Our target is an acyl-CoA transferase from Pseudomonadota, possibly just one domain of it: MLTFRETILAALHARLSALPATALRGDVLPERVPAEGLLILRDGEPGEPEVTLSPLRYHYQHRAEIEAVVQGAARETAFDALTASIGTALAADRTLSGLCDWVEAEAPRPVDLPVEGAASLKAAVIPVVLHYSTADPLG

We start from this 80-residue minibinder: SYRELAEELRREASERGLIRDPEFVAQMLDRALRRVAEAGPEDQRQVFEIYMKLIKKYLEREGASPEDAEEVFGEILRRA

Co-folded model of the target and the binder:
Amino acid sequence: MLTFRETILAALHARLSALPATALRGDVLPERVPAEGLLILRDGEPGEPEVTLSPLRYHYQHRAEIEAVVQGAARETAFDALTASIGTALAADRTLSGLCDWVEAEAPRPVDLPVEGAASLKAAVIPVVLHYSTADPLG
Amino acid sequence: SYRELAEELRREASERGLIRDPEFVAQMLDRALRRVAEAGPEDQRQVFEIYMKLIKKYLEREGASPEDAEEVFGEILRRA
């Protein structure tokens, strides 16, 4: 039986896995960036909840991250298409099939990758905020 | 009622040009009202306030003036 938090994160990962890019979760950056692009979901942190007592509920704004990486001469266009596809996928159902209140994505934040051939890569971190509540911080 | 307050917030925020994505804001408000309805009476105001603050923060991140957002959301919360 999966916890509620894990169920939501798995659903987000599955949503990303339906995109053309390779979607990993929690993995190290592979030596080669796939030609179709790469997404790595980082689980992130639930943060401090708002608590209500009747009934007891823990309301989270859980910050996860999507690392997006593309490669090649057309990387600017490929990156634009990849981020647009993420936005479209989330907008199609911001509740992840009713598992959360809603998901928000924030603008990409560029990153430099300390790897061989990095000059041919374009990478960014896309913060994703998952809004949900639970009856138990470990449930 | 919390539904009437949410409708007024949506109308006022829209008139001030604070909403870039009306469909998403409508979904947020609908979800907020569901959470309020699930709460016991003594928590309903607190739950409403939690979700209104989250929606306000979202609008500000999308470019809404913090001053305009504070005026709209502050009035709605005062009446809740």

The site is mostly strands, with adjoining loops. On the target, Trp102 lies between the acidic Asp101 and Glu104, with Arg94, His59 and His131 nearby and the stretch from Glu50 to Ser54 along one side. The binder covers this surface with its second and third helices.

Nothing here comes from a binding measurement; every structure and every effect is predicted. Each design makes replacements in the best binder so far, which we call the baseline, and is compared with it.

## Design 1

For p.Phe24Leu + p.Gln46Leu + p.Arg61Lys, the predicted effect on target binding is unfavorable. In helix 2, Leu24 still touches target Arg94 but loses Phe24's contacts with Trp102 and Glu104. In helix 3, Leu46 cannot make Gln46's hydrogen bond to the target's Val51 backbone, while Lys61 keeps the salt bridges to target Glu104 and Glu106. We cannot yet apportion the loss.

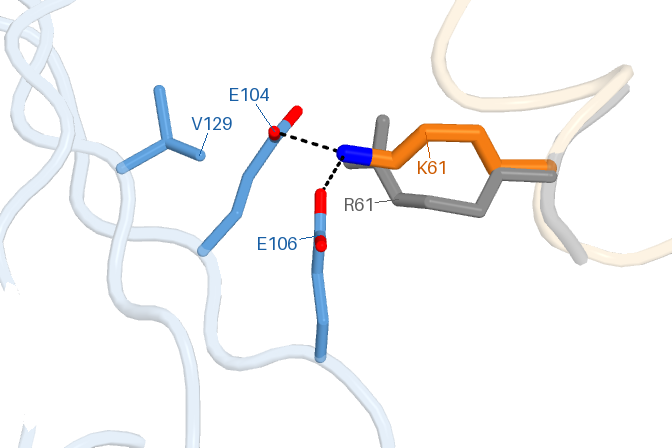
Here is p.Arg61Lys, old side chain gray and new one orange, with target Glu104, Glu106 and Val129 in blue. Throughout, dashed lines are the polar contacts of just the one model drawn; a bond that most other predictions lack is treated as absent in the text.

## Design 2

The p.Ile50Lys replacement compromises predicted affinity. Like the isoleucine, this helix 3 lysine rests against target Glu50, and it also reaches His59, but no salt bridge forms. Binder Val47 loses target Thr52. We may be burying part of a charged side chain for little return.

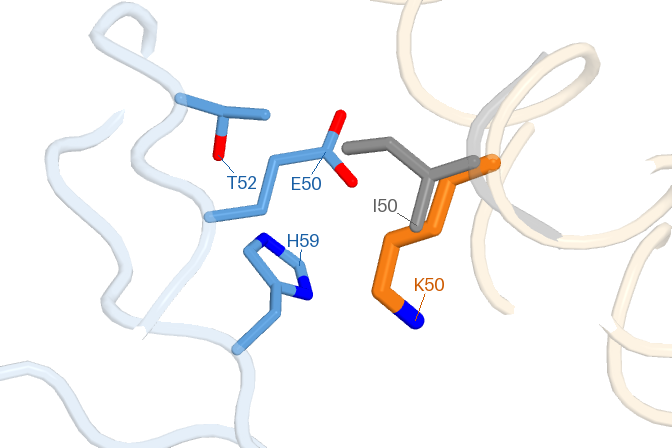
Here is p.Ile50Lys with target Glu50, Thr52 and His59.

## Design 3

On its own, p.Phe24Leu is expected to lower affinity sharply. Again the leucine keeps only target Arg94, suggesting that it takes the broad aromatic ring to reach Trp102 and Glu104 as well. The contacts don't explain why design 1 suffers less.

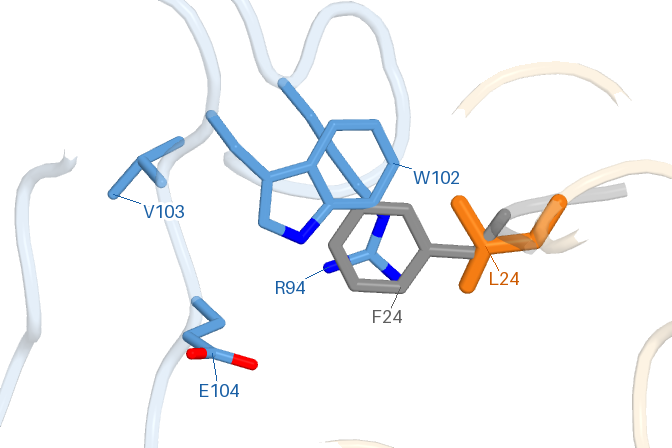
Here is p.Phe24Leu with target Arg94, Trp102, Val103 and Glu104.

## Design 4

In the p.Ile55Met variant, the modelled interaction is greatly weakened. Ile55, in helix 3, sits against target Trp102; methionine finds no lasting partner. Binder Leu54 picks up that tryptophan, but Arg31 loses it, and binder Phe24 and Tyr58 lose target Glu104. The rigid, branched isoleucine probably helps organize this patch.

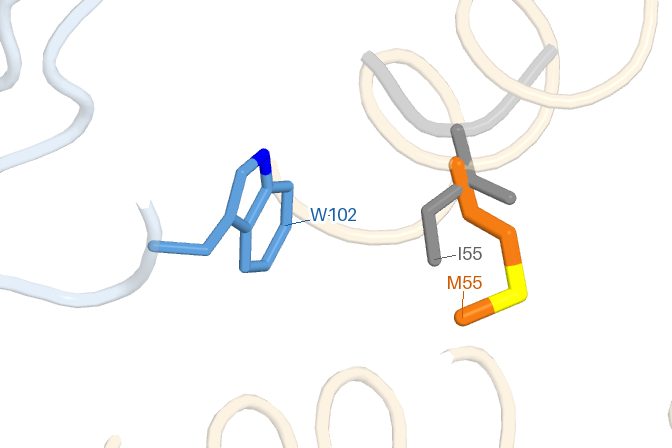
Here is p.Ile55Met with target Trp102.

## Design 5

Should the binder carry p.Tyr51Arg, its predicted affinity will fall. This helix 3 tyrosine hydrogen-bonds to target Asp101 and lies against both it and Trp102. Arginine makes a salt bridge to Asp101 but gives up the packing, and binder Met28 loses Trp102 too. Charge pairing seems a poor substitute for the ring.

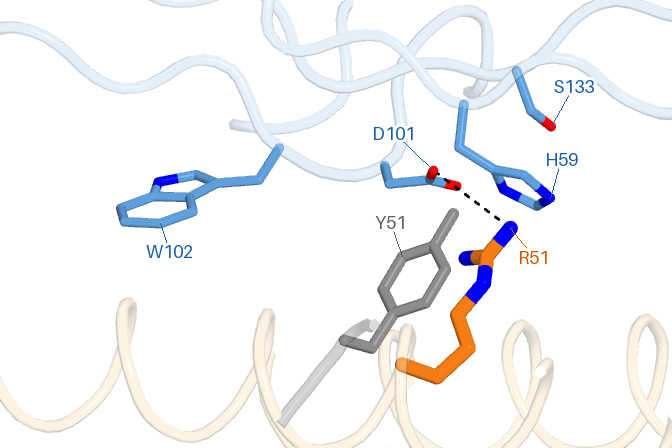
Here is p.Tyr51Arg with target His59, Asp101, Trp102 and Ser133.

## Design 6

For p.Met28Phe, the computed effect is favorable. The binder shifts, and this helix 2 position moves from target Trp102 to Asp101. Binder Phe24 and Gln27 gain target Thr95, and binder Arg31 hydrogen-bonds to the target's Gly98 backbone, although binder Arg35 loses its salt bridge. The benefit may come from the new seating as a whole. This becomes our baseline.

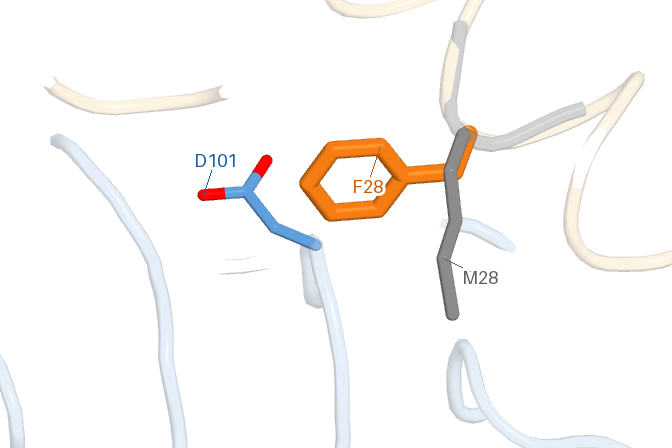
Here is p.Met28Phe with target Asp101, the old binder laid onto the new pose.

## Design 7

The p.Arg31Pro replacement severely compromises predicted affinity. Arg31 ties helix 2 to target Gly98 and Asp101; with proline, we get no reliable placement of the binder. Proline lacks the amide hydrogen a helix needs, so it probably distorts the helix as well as removing those contacts.

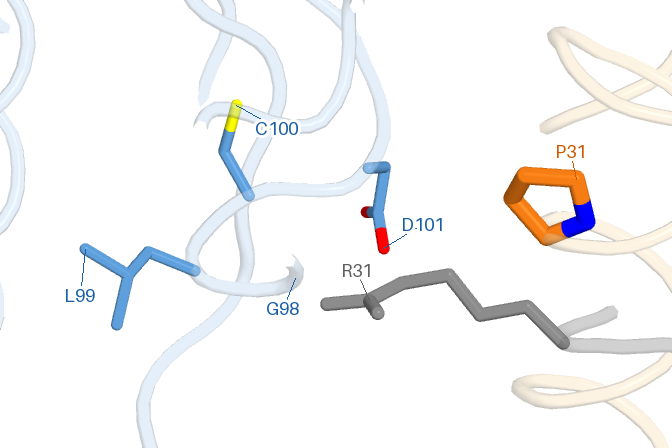
Here is p.Arg31Pro with target Gly98, Leu99, Cys100 and Asp101.

## Design 8

In this baseline, p.Leu54Arg is expected to lower affinity greatly. The helix 3 position keeps its contact with target His131, and adds a salt bridge to Asp101 and a hydrogen bond to the Tyr60 backbone. Binder Tyr51 loses target His59, and binder Arg61 loses target Ala105. These contacts hardly explain so large a drop.

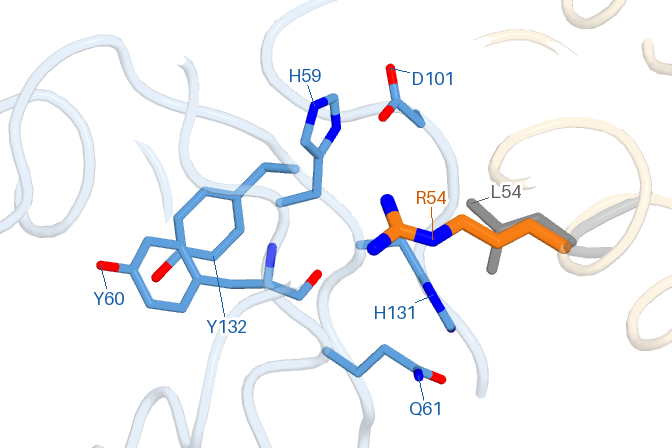
Here is p.Leu54Arg with target His59, Tyr60, Gln61, Asp101, His131 and Tyr132.

## Design 9

In the p.Phe24Ile + p.Glu38Asn + p.Arg61His variant, the modelled interaction is much weaker. Ile24 keeps target Trp102 but loses Arg94 and Thr95. Binder position 38, in helix 2, only grazes the target either way, and His61 trades a salt bridge with target Glu104 for a hydrogen bond. Design 3 makes us suspect the missing phenylalanine, though nothing isolates it here.

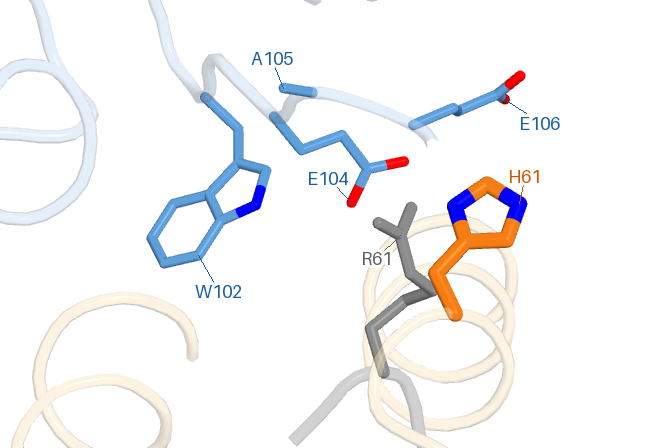
Here is p.Arg61His with target Trp102, Glu104, Ala105 and Glu106.

## Design 10

Should the binder carry p.Phe24Val + p.Tyr58Glu + p.Arg61Gln, its predicted affinity will fall steeply. Val24 reaches only target Trp102. In helix 3, Glu58 gives up the tyrosine's packing and pairs with target Arg94, but sits near the like-charged Glu104, whose salt bridge to binder position 61 is gone. Lost rings and repulsion could both contribute.

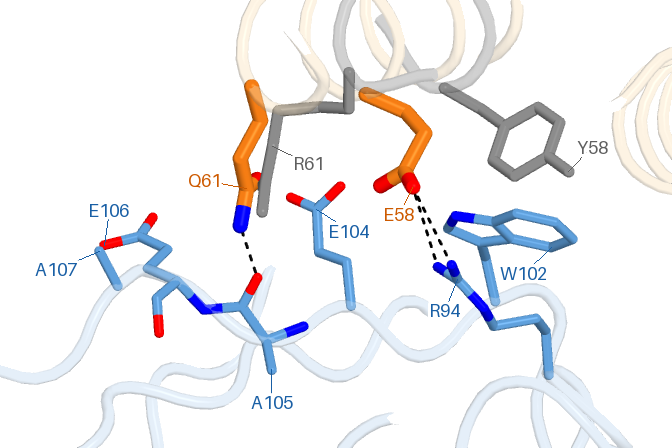
Here are p.Arg61Gln and p.Tyr58Glu with target Arg94, Trp102 and Glu104 through Ala107.

## Design 11

For p.Leu54Ile, the computed effect is favorable. Leucine touches only target His131, whereas isoleucine also reaches Trp102, so its branching apparently fits better between the two rings. Binder Asp43 also gains a hydrogen bond to the target's Ser54 backbone, and binder Arg61 a salt bridge to target Glu106. We carry Ile54 forward alongside Phe28.

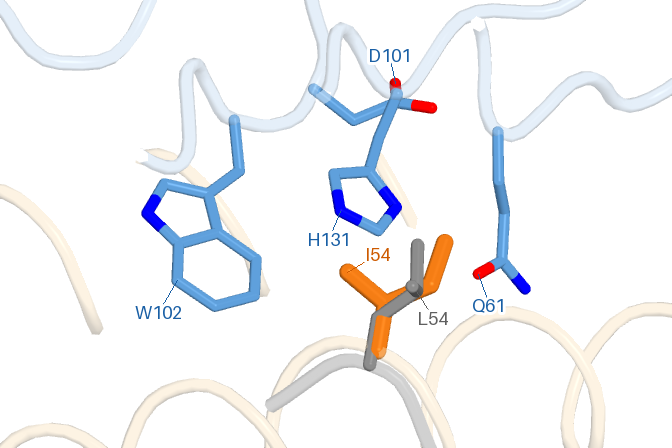
Here is p.Leu54Ile with target Gln61, Asp101, Trp102 and His131.

## Design 12

The p.Gln46Arg + p.Ile50Leu + p.Tyr51Ile combination badly compromises predicted affinity. In the baseline, these helix 3 residues hold target Glu50, Val51, Thr52 and His59. With all three replaced, no trustworthy complex emerges, so we have no new contacts to read and cannot single out a cause.

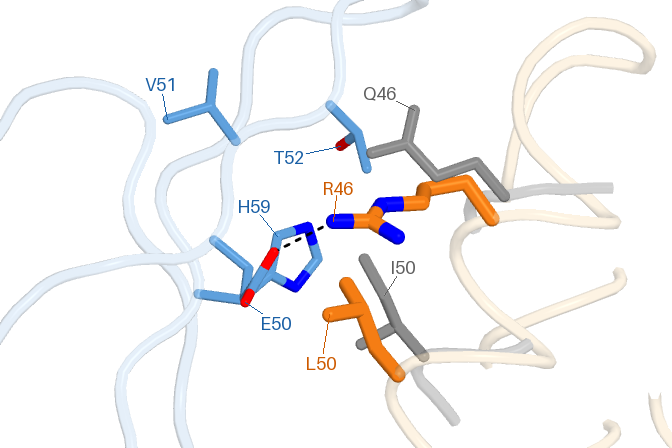
Here are p.Gln46Arg and p.Ile50Leu with target Glu50, Val51, Thr52 and His59.

## Design 13

Together, p.Phe28Met + p.Arg31Ser + p.Ile54Arg are expected to raise affinity. The binder shifts again. Met28 returns to target Trp102, and Ser31, replacing a salt bridge to target Asp101, hydrogen-bonds to that residue's backbone and touches Trp102. Binder Arg54 keeps isoleucine's partners and adds a salt bridge to target Glu50, packing against His59 and Gln61, and hydrogen bonds to His131 and the His59 and Tyr60 backbones.

Recall arginine at this position in design 8. Perhaps the smaller Ser31 and flexible Met28 allow a seating that suits it, but we can credit only the trio, which becomes the baseline.

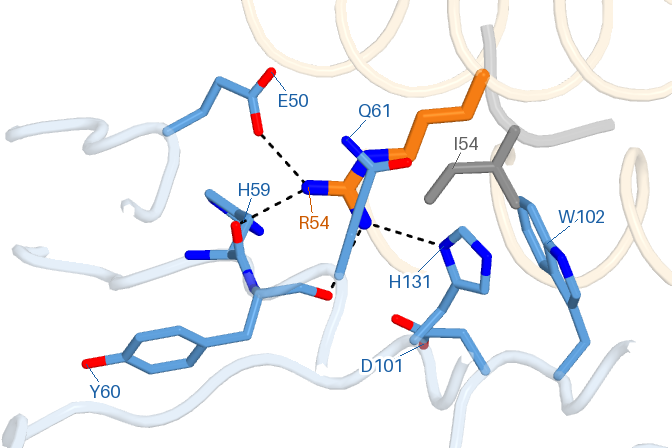
Here is p.Ile54Arg with target Glu50, His59, Tyr60, Gln61, Asp101, Trp102 and His131.

## Design 14

In the p.Met28Arg variant, the modelled interaction is greatly weakened. Arginine keeps the contact with target Trp102 and even adds a salt bridge to Glu104, so the contacts alone don't explain this. Stripping water from a charge in this hydrophobic patch may cost more than the pairing returns.

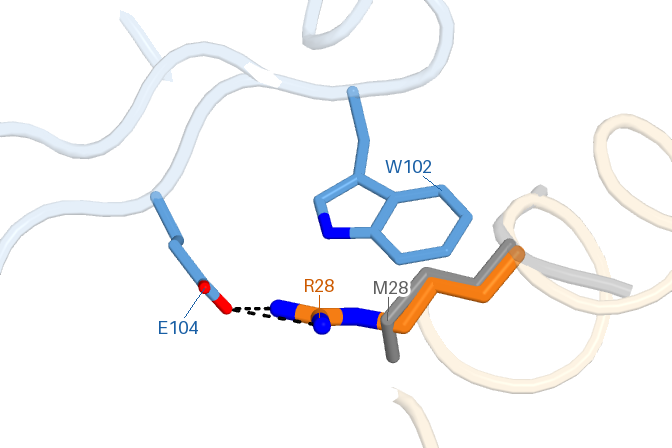
Here is p.Met28Arg with target Trp102 and Glu104.

## Design 15

Should the binder carry p.Arg61Ser, its predicted affinity will hold about steady. Arginine pairs with target Glu104 and touches Glu106, while serine has no consistent contact. That salt bridge seems to add little, perhaps because water competes for it. We keep the baseline.

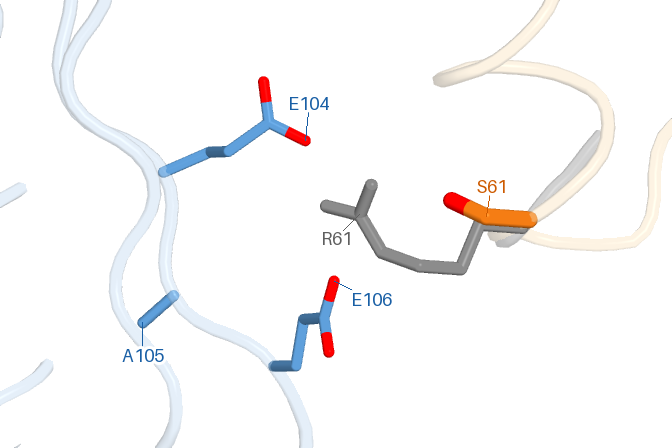
Here is p.Arg61Ser with target Glu104, Ala105 and Glu106.

## Design 16

For p.Asp43Asn, we predict essentially no effect. Early in helix 3, Asp43 hydrogen-bonds to the backbone of target Leu53 and Ser54. Asparagine keeps only the Leu53 bond, and binder Glu42 lets go of target Ser54. This edge apparently tolerates some loosening, and the baseline stands.

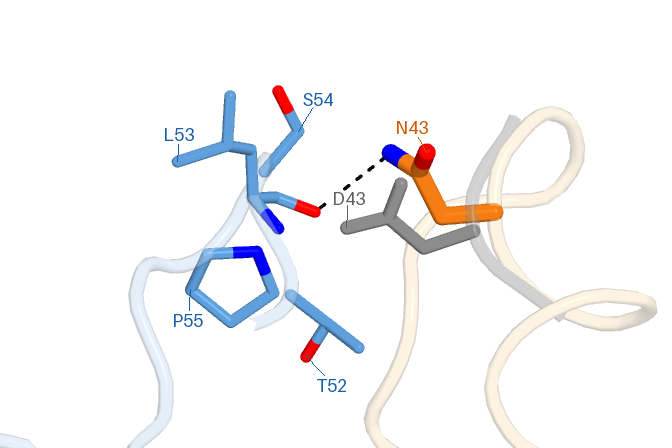
Here is p.Asp43Asn with target Thr52, Leu53, Ser54 and Pro55.

## Design 17

The p.Met28Ala + p.Arg35Asn + p.Asp43Gly combination strongly compromises predicted affinity. Ala28 still touches target Trp102, though it has less surface to offer. In helix 2, Asn35 trades a salt bridge to target Asp101 for hydrogen bonds to Asp101 and Ser133. Gly43 loses both hydrogen bonds to the target loop and may loosen its helix. Any of these could contribute.

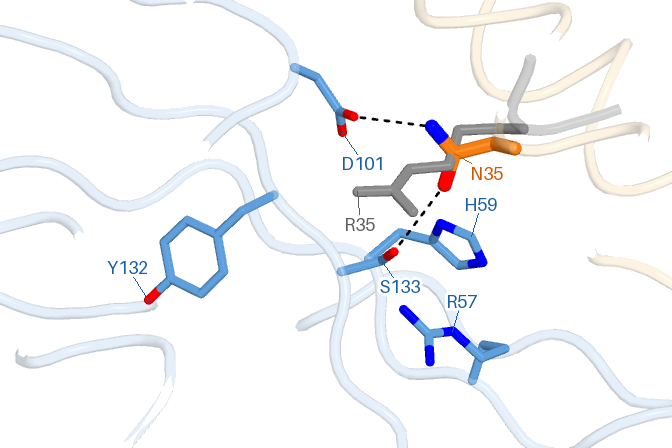
Here is p.Arg35Asn with target Arg57, His59, Asp101, Tyr132 and Ser133.

## Design 18

Together, p.Val25Met + p.Tyr51His + p.Arg54Ile are expected to lower affinity sharply. Binder position 25, in helix 2, stays clear of the target. His51 only brushes target Asp101, losing tyrosine's hydrogen bonds to His59, Asp101 and Ser133. Ile54 packs against target Asp101, Trp102 and His131 without arginine's polar network, and the binder shifts. The two helix 3 replacements are the likelier causes.

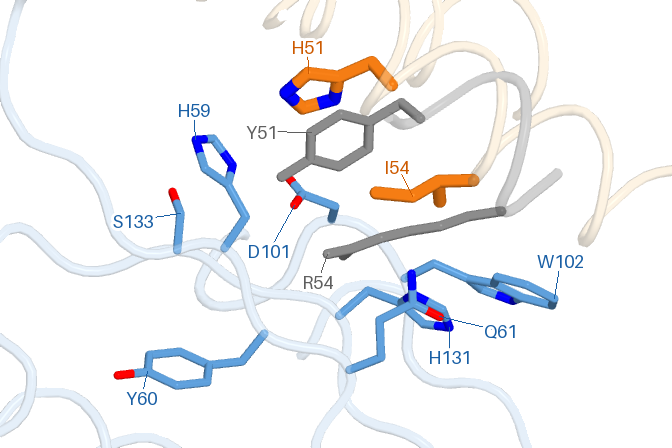
Here are p.Arg54Ile and p.Tyr51His with target His59, Tyr60, Gln61, Asp101, Trp102, His131 and Ser133.

## Design 19

In the p.Asp21Glu variant, the modelled interaction is roughly preserved. Either acid forms a salt bridge with target Arg94, presumably because this binder loop absorbs the extra length. The baseline is unchanged.

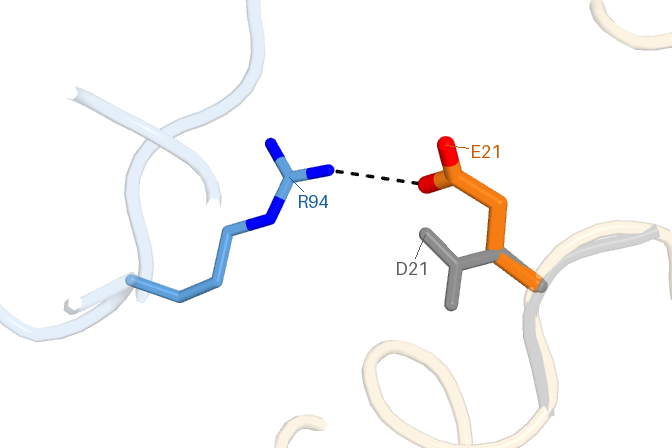
Here is p.Asp21Glu with target Arg94.

## What the target wants

Our best binder is design 13: SYRELAEELRREASERGLIRDPEFVAQMLDSALRRVAEAGPEDQRQVFEIYMKRIKKYLEREGASPEDAEEVFGEILRRA

With Met28 restored, it differs from the start only by p.Arg31Ser + p.Leu54Arg. It is predicted to bind far better, with a confidently modelled interface.

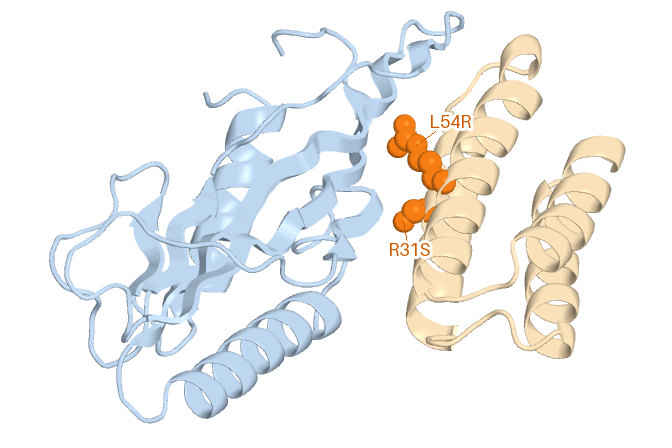
Here is the final complex, target pale blue and binder pale orange, with side chains that differ from the start as orange spheres.

The predictions favor a binder that surrounds target Trp102 with an aromatic Phe24, a branched Ile55 and a sizeable hydrophobic residue at 28, methionine in the final pose. They favor Tyr51, which both packs and hydrogen-bonds around target Asp101, and isoleucine over lysine at binder position 50. Binder position 54 depends on its company: isoleucine does well with Phe28 and Arg31, while arginine, reaching target Glu50, His59 and His131, does well with Met28 and Ser31.

The edges look more forgiving, accepting either acid at binder position 21, asparagine at 43 and serine at 61. What the predictions warn against is shrinking Phe24, putting proline into helix 2, and trading the packing at 28 or 51 for a charge, even when that charge finds a salt bridge.